Researcher: The target is a DUF3788 family protein from Myxococcota, possibly a single domain of it. The site is a mostly helical surface bordered by strand and loops.

Target: MNAEHPDAVWREAFTQLRATLGQEGWTVYRSRNGVKARWRWLSVGLKHKPTRDGAPPWRARLRDGFPRYLVTETRADEPLAALGPVIEEARDVARFCDGRLGLVANPSKSWLGHRVWQAVRPVKRRK

Starting antibody Fv: VH: EVQLQESGPSLVKPSQTLSLTCSVTGDSVSKGRGSWIRKFPGNKLEYMGYIFLFGFTDYHPSLKSRISITRDTSKNQYYLQLNSVTTEDTATYYCARTREGYWGQGTSVTVSS VL: DIVLTQSPATLSVTPGDSVSLSCRASQSVTFTLHWYQQKSHESPRLLIKYATQLESGIPSRFSGSGSGTDFTLSINSVETEDFGMYFCQQGYDTPYTFGGGTKLEIK

The predicted pose of the binder on its target:
Amino acid sequence: MNAEHPDAVWREAFTQLRATLGQEGWTVYRSRNGVKARWRWLSVGLKHKPTRDGAPPWRARLRDGFPRYLVTETRADEPLAALGPVIEEARDVARFCDGRLGLVANPSKSWLGHRVWQAVRPVKRRK
Amino acid sequence: EVQLQESGPSLVKPSQTLSLTCSVTGDSVSKGRGSWIRKFPGNKLEYMGYIFLFGFTDYHPSLKSRISITRDTSKNQYYLQLNSVTTEDTATYYCARTREGYWGQGTSVTVSS
Amino acid sequence: DIVLTQSPATLSVTPGDSVSLSCRASQSVTFTLHWYQQKSHESPRLLIKYATQLESGIPSRFSGSGSGTDFTLSINSVETEDFGMYFCQQGYDTPYTFGGGTKLEIK
Repeated sequence: MNAEHPDAVWREAFTQLRATLGQEGWTVYRSRNGVKARWRWLSVGLKHKPTRDGAPPWRARLRDGFPRYLVTETRADEPLAALGPVIEEARDVARFCDGRLGLVANPSKSWLGHRVWQAVRPVKRRK
Repeated sequence: EVQLQESGPSLVKPSQTLSLTCSVTGDSVSKGRGSWIRKFPGNKLEYMGYIFLFGFTDYHPSLKSRISITRDTSKNQYYLQLNSVTTEDTATYYCARTREGYWGQGTSVTVSS
Repeated sequence: DIVLTQSPATLSVTPGDSVSLSCRASQSVTFTLHWYQQKSHESPRLLIKYATQLESGIPSRFSGSGSGTDFTLSINSVETEDFGMYFCQQGYDTPYTFGGGTKLEIK
């Protein structure tokens, strides 16, 4: 990774998101302040967010239902090391959702909200 | 700090079911991926499968017909069940949180009559 | 299944030498390639994750490089504690797979 060329860093992250999630139906795009991928109501994003307390500056997130629900977050000193765990979680969650879409009451709002409801109630309940 | 420890029998007869337990401290088994990996004589490693969000699993295709990975969040344990074992299942079995780099010490299982 | 081929199978060196261990994948694993060390009677120890990221607590003499199909683990100035087995592992596609290993031994 060439730290002296910010565009090269973002280009590599974009390329790797396309090579992974992009091959599995996610739309990958560059935003002004990051790189993102979307699949249905899920989103993955990578940003450079240094903190004053010295936490690792590369931040990757998996979100469910727009930015209201953070599923997982990883920080790392290198962009791909932050993205890796989030991509793995995103693939796991997408595979789970894809095999169970008929059980999600409102996938356009939040899959995790429906999952929590199902974990505490029988599947046969009308809701 | 997350710690994992395997327990179960060290000797199993062919055709029986191998059942192993992984006890976890320092983090919940409801998070992340709980994985089972085994090491055969001759230093070959096999990623047997994992359990993750909502109890969904992913298994090695060669094991899919006889493997079961489960967990109990109240006891904070992962479980491995391998049915119809043969001598070729003789290995050291590890549970792991591979994303975080945490591994159990491993448990040696011999399958013989 | 993605096959990982490690070479050489055995690498005999004197402490202080610098070495490189190779892992080649049968198809692209992107950057999702990890390196482990395993000494006799111990559990695997994660060294490098996602091809290049040094794991916390691992000495800086270890480094990783590569992407796609060709990956290298480098050890700068081998120490006596470094002898043992080294495995690469791909986490890109299930079933996840390990390489056959490289044994690093004292000359």

Modeller: HC and LC mark the antibody's heavy and light chains, each numbered sequentially; other numbered residues are the target's. All structures and binding effects here come from calculation, not experiment.

Researcher: HC Leu53 grazes Val93 and Leu112, and HC Phe54 rests on Phe96 and Leu112. What about lysine and tryptophan, respectively?

Modeller: Predicted affinity rises, and both substitutions carry forward. The lysine forms a salt bridge with Glu89, while the tryptophan packs against Val71, Val93, Trp117, Arg121 and Pro122. Charge pairing and a broader ring may both help.

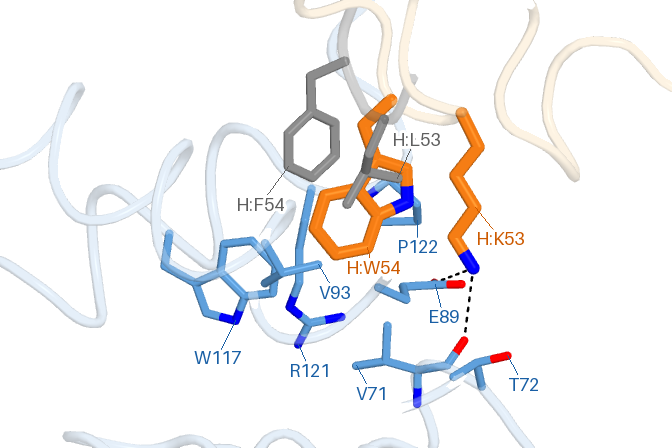
HC Lys53 and Trp54 (orange) replace leucine and phenylalanine (gray) near target Glu89, Val93 and Pro122 (blue). Only one of the repeated predictions is pictured each time, with dashes for its possible hydrogen bonds; the text follows the consensus of the predictions, so the two can differ.

Researcher: HC Arg99 touches Pro85 and pairs with Glu89; LC Tyr50 lies over Gly84 and Pro85, hydrogen-bonding to Glu88. Suppose they become asparagine and leucine?

Modeller: That mutant scores far below the best design so far. No reliable binding pose emerges, perhaps because both partners for these glutamates disappear together.

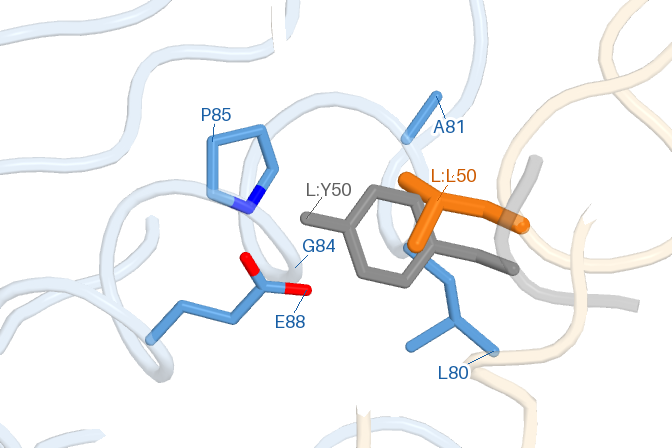
Leucine replacing LC Tyr50, near Gly84, Pro85 and Glu88.

Researcher: HC Tyr50 hydrogen-bonds to Asp92 and Arg95, and HC Lys53 pairs with Glu89. What of asparagine at 50 and glutamine at 53?

Modeller: Predicted affinity falls sharply. The asparagine makes no lasting contact, the glutamine only brushes Glu89, and HC Phe52 leaves Glu89 and Val93. Polarity alone apparently cannot replace reach and charge.

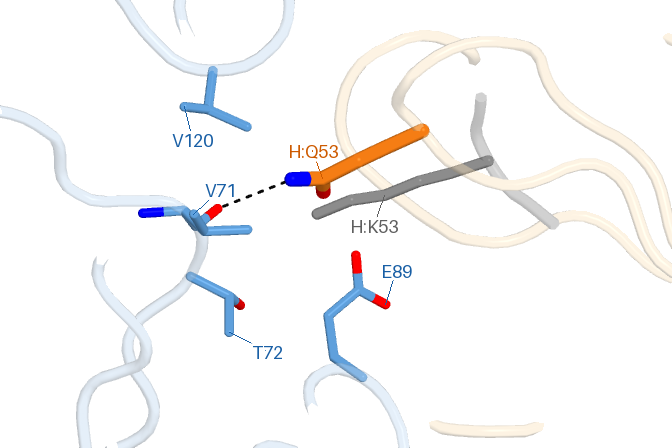
Glutamine replacing HC Lys53, near Val71 and Glu89.

Researcher: Take glutamate in place of HC Trp54, which covers the Val93 and Pro122 patch, with leucine in place of LC Gln53, which touches Ala81.

Modeller: The pair scores well below the best design so far. The leucine packs against Glu78 and Ala81, but the glutamate retains only Pro122 and approaches Glu89. Lost packing and charge repulsion are plausible causes.

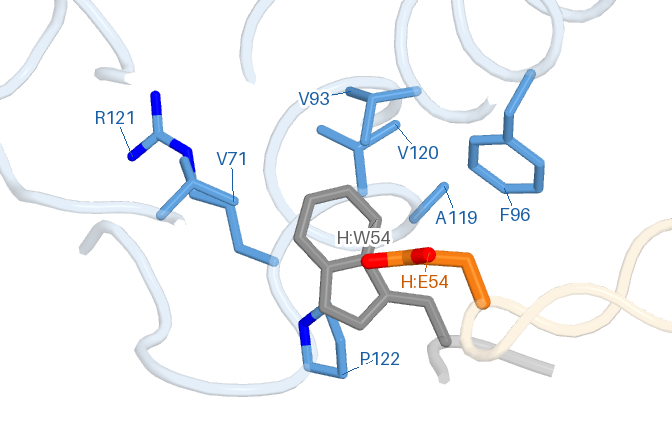
Glutamate replacing HC Trp54, near Val93, Arg121 and Pro122.

Researcher: HC Ser30 has no stable contact, and LC Thr32 hardly reaches Glu88. How do threonine and phenylalanine, respectively, fare?

Modeller: This mutant scores above the best design so far and replaces it. HC Thr30 stays uninvolved, while the ring settles against Thr20, Gly84, Ile87 and Glu88. It probably helps by filling space over the glycine, which has no side chain.

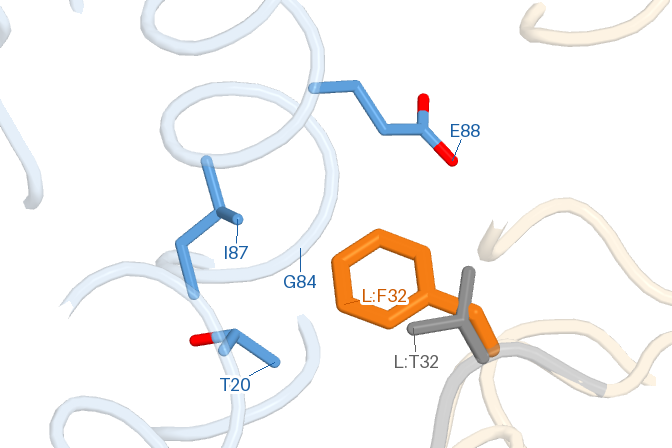
Phenylalanine replacing LC Thr32, near Thr20, Gly84, Ile87 and Glu88.

Researcher: What about asparagine in place of HC Arg33, salt-bridged to Asp92, and aspartate in place of LC Tyr50, hydrogen-bonded to Glu88?

Modeller: Predicted affinity falls. The asparagine still hydrogen-bonds to Asp92, but the aspartate loses the ring's packing and sits near Glu88, likely repelling it. HC Arg99 also loses Glu89.

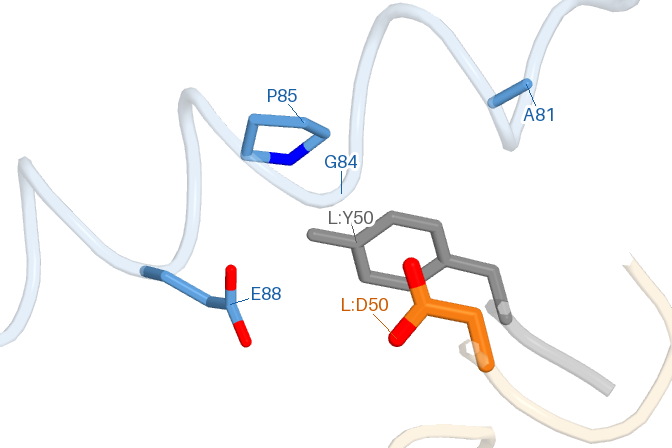
Aspartate replacing LC Tyr50, near Pro85 and Glu88.

Researcher: HC Phe52 contacts Glu89, Asp92 and Val93; HC Phe56 contacts Arg95 and Phe96. And with histidine at 52 and leucine at 56?

Modeller: The mutant scores about level, and neither substitution is kept. Histidine gives up Val93 but hydrogen-bonds to Glu89, possibly an even trade, and leucine still reaches Phe96.

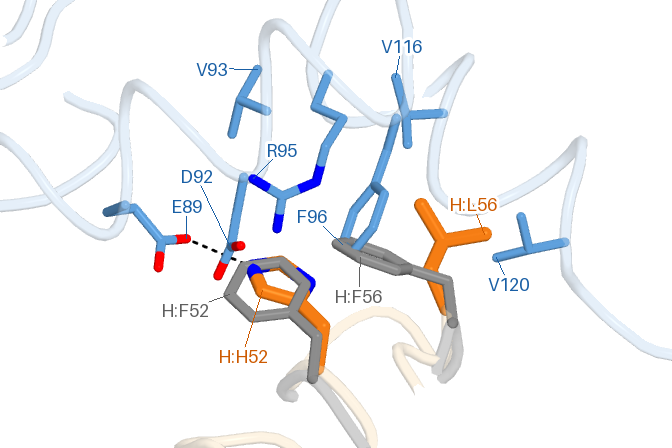
HC His52 and Leu56 replacing phenylalanines, near Glu89, Asp92 and Phe96.

Researcher: Consider glutamine in place of HC Lys31, which has no steady partner, and leucine in place of HC Arg33, which pairs with Asp92.

Modeller: Predicted affinity hardly moves, so the best design so far stands. The glutamine finds no partner and the leucine just skims Asp92, suggesting that this salt bridge is dispensable.

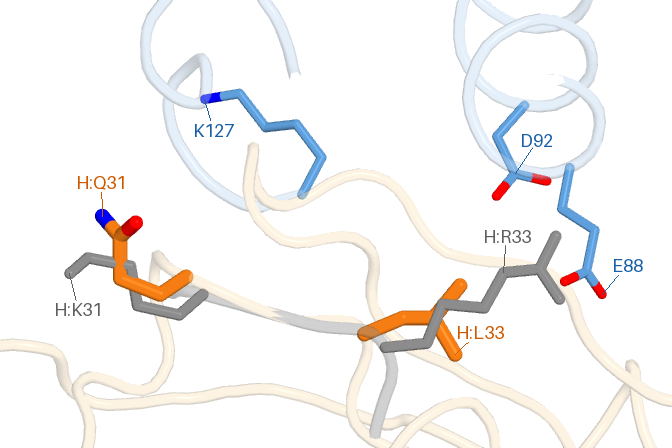
HC Gln31 and Leu33 replacing lysine and arginine, with Glu88, Asp92 and Lys127.

Researcher: What if that same HC Lys31 becomes arginine, and LC Gly91, lightly touching Glu88 and Arg91, becomes tyrosine?

Modeller: It scores below the best design so far. The arginine engages nothing steadily, and the tyrosine only grazes the target's Arg91. These contacts leave the drop unexplained.

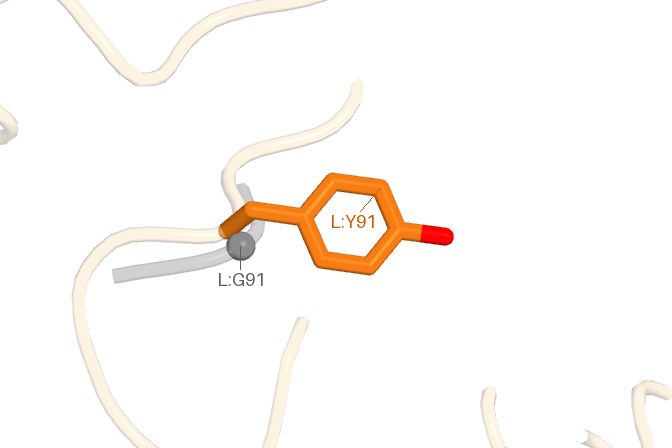
Tyrosine replacing LC Gly91, with no target residue close enough to show.

Researcher: LC Phe31 spans Gln16, Leu80, Gly84 and Ile87; LC Gln53 touches Glu78 and Ala81. What happens with isoleucine and arginine, respectively?

Modeller: Predicted affinity falls steeply. Isoleucine loses Gly84 and Ile87, and arginine touches Ala81 without pairing with Glu78. A branched side chain may cover this helical surface less well than a flat ring.

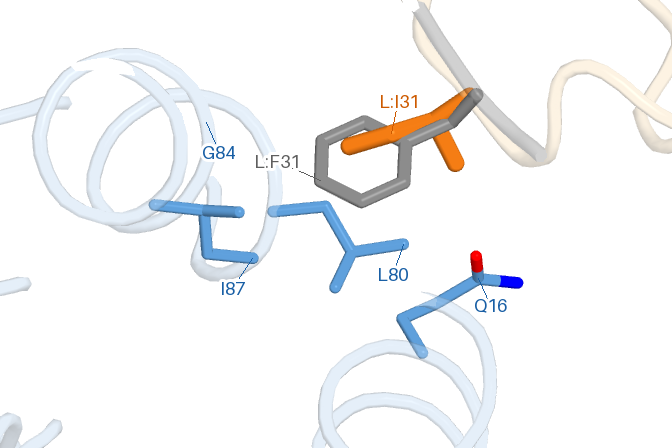
Isoleucine replacing LC Phe31, near Gln16, Leu80, Gly84 and Ile87.

Researcher: Take alanine in place of HC Arg99, now bridging Glu88 and Glu89, and asparagine in place of LC Phe32, which covers Gly84 and Ile87.

Modeller: The result scores far below the best design so far. Alanine makes no sustained contact, and asparagine offers just a hydrogen bond to Glu88, probably poor compensation for the lost salt bridges and packing.

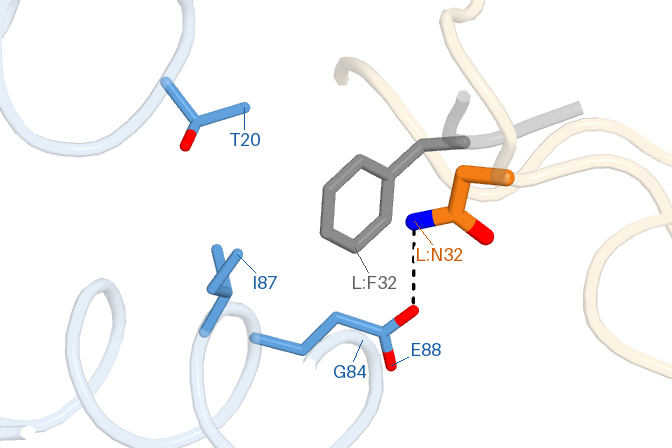
Asparagine replacing LC Phe32, near Thr20, Ile87 and Glu88.

Researcher: How about aspartate in place of the unpartnered HC Lys31, with glutamine in place of LC Phe31, which reaches from Gln16 to Ile87?

Modeller: There is a large fall in predicted affinity. Aspartate barely meets Arg125, while glutamine keeps Gln16 and Leu80 but loses Gly84 and Ile87. The missing ring is again a suspect.

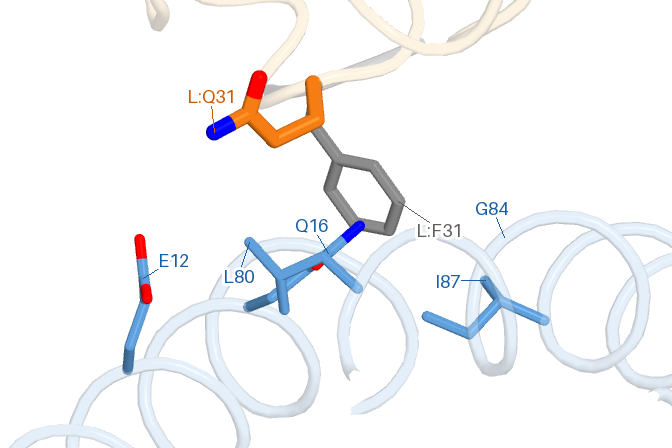
Glutamine replacing LC Phe31, near Gln16, Leu80 and Ile87.

Researcher: LC Phe31 and Phe32 both lie against Gly84 and Ile87. Suppose the first becomes leucine and the second tyrosine?

Modeller: This scores far below the best design so far. Tyrosine preserves its predecessor's contacts, whereas leucine holds only Gln16. That points toward position 31, though the added hydroxyl could also cost something.

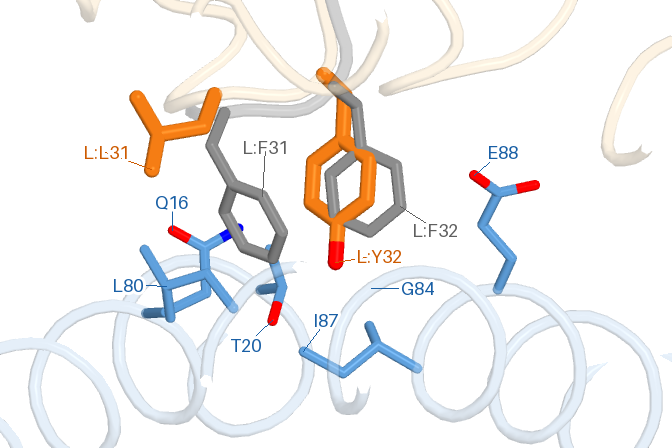
LC Leu31 and Tyr32 replacing phenylalanines, near Gln16, Gly84 and Ile87.

Researcher: HC Arg99, LC Phe32 and LC Tyr50 all contact Glu88. What about tyrosine, tyrosine and threonine, in that order?

Modeller: Predicted affinity falls a long way. The complex has no trustworthy pose, so new contacts cannot be read. Removing a charge partner and a hydrogen bond around Glu88 may be responsible.

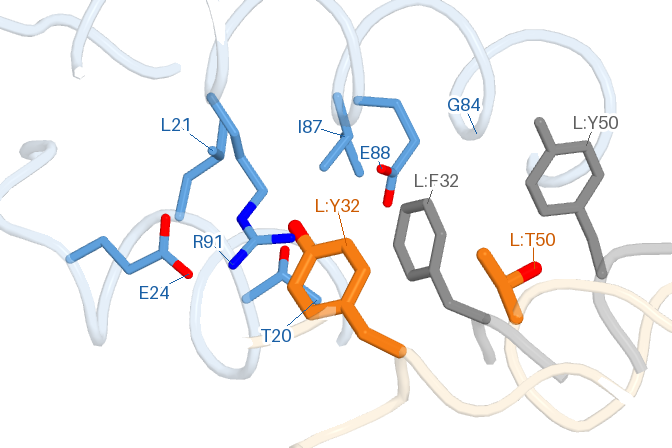
LC Tyr32 and Thr50 replacing phenylalanine and tyrosine, near Gly84, Ile87 and Glu88.

Researcher: HC Phe56 touches Arg95 and Phe96, LC Thr30 touches Ala19 and Thr20, and LC Gln53 touches Glu78 and Ala81. What of serine, leucine and alanine, respectively?

Modeller: Predicted affinity rises, and all three carry forward. Serine keeps Phe96, leucine keeps Ala19, and alanine barely touches its neighbours. New hydrogen bonds link LC Thr52 to Glu78 and HC Lys53 to the Val71 backbone, although HC Asp58 loses its Arg95 salt bridge. Smaller side chains may let the loops settle, but no single substitution can be credited.

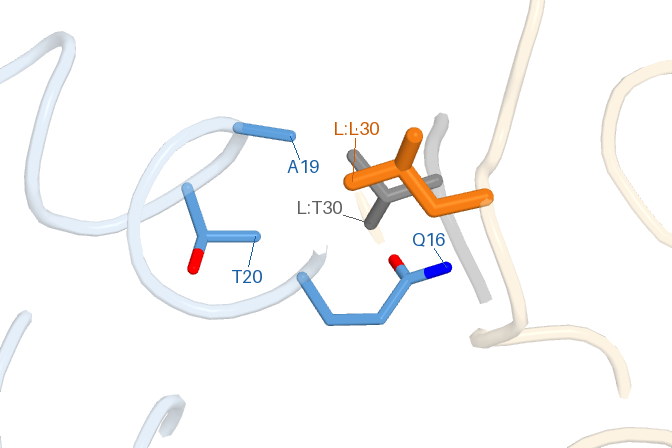
Leucine replacing LC Thr30, near Gln16, Ala19 and Thr20.

Researcher: Consider tyrosine in place of LC Thr52, hydrogen-bonded to Glu78, and leucine in place of LC Ala53, which skims Glu78 and Ala81.

Modeller: The mutant scores far below the best design so far. Both newcomers only graze the target, and the hydrogen bonds to Glu78 and Val71 vanish. Extra bulk here may disturb the wider fit.

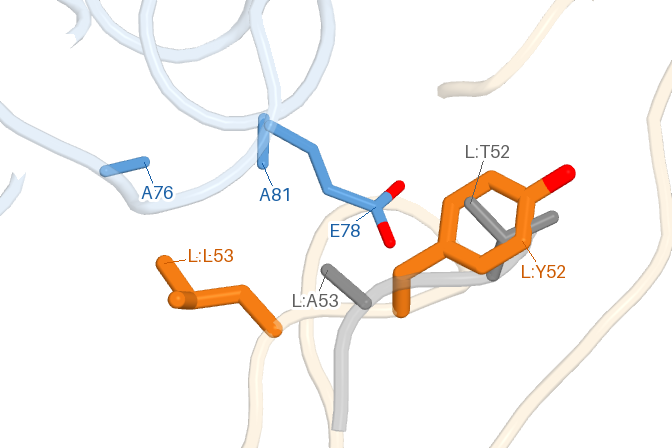
LC Tyr52 and Leu53 replacing threonine and alanine, near Ala76, Glu78 and Ala81.

Researcher: HC Trp54 now covers Val93, Phe96 and Arg121 through Val123; LC Phe31 covers Gln16, Leu80 and Gly84; LC Tyr50 spans Ala81 to Glu88. What about valine, glutamine and threonine, respectively?

Modeller: Predicted affinity falls heavily. The pose shifts, leaving valine on Val116, threonine on Gly84, and glutamine brushing Gln16 and Thr20. Losing these rings together likely removes the packing that positions the antibody.

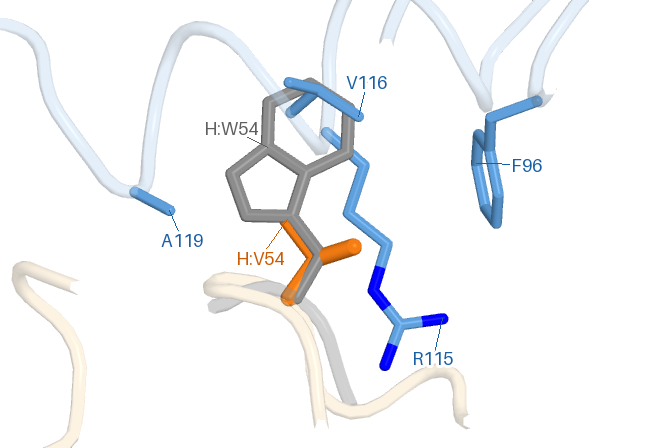
Valine replacing HC Trp54 near Phe96 and Val116, with the old binder overlaid on the new pose.

Researcher: Which design comes out best overall?

Modeller: The one carrying HC Thr30, Lys53, Trp54 and Ser56 with LC Leu30, Phe32 and Ala53. It scores far above the start, with a confidently predicted interface.

Its sequence: VH: EVQLQESGPSLVKPSQTLSLTCSVTGDSVTKGRGSWIRKFPGNKLEYMGYIFKWGSTDYHPSLKSRISITRDTSKNQYYLQLNSVTTEDTATYYCARTREGYWGQGTSVTVSS VL: DIVLTQSPATLSVTPGDSVSLSCRASQSVLFFLHWYQQKSHESPRLLIKYATALESGIPSRFSGSGSGTDFTLSINSVETEDFGMYFCQQGYDTPYTFGGGTKLEIK

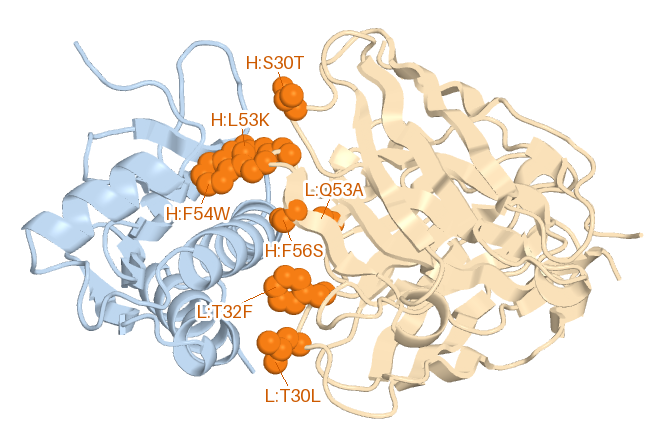
The final complex, with target pale blue, binder pale orange and changed side chains as orange spheres.

Researcher: What does this target want from a binder?

Modeller: The predictions favor aromatic rings against the helix around Gly84: phenylalanines at LC 31 and 32, and tyrosine at LC 50, hydrogen-bonded to Glu88. They also favor tryptophan at HC 54 over Val93, Phe96 and Pro122. The acidic stretch suits arginine at HC 99 for Glu88 and Glu89, lysine at HC 53 for Glu89, and tyrosine at HC 50 for Asp92. Small residues suit LC 52 and 53, while HC 33, 52 and 56 appear more tolerant.

Since substitutions come in groups, each preference is an inference. The predictions argue against shrinking the main rings, placing acids near Glu88 or Glu89, and adding bulk beside Glu78 and Ala81.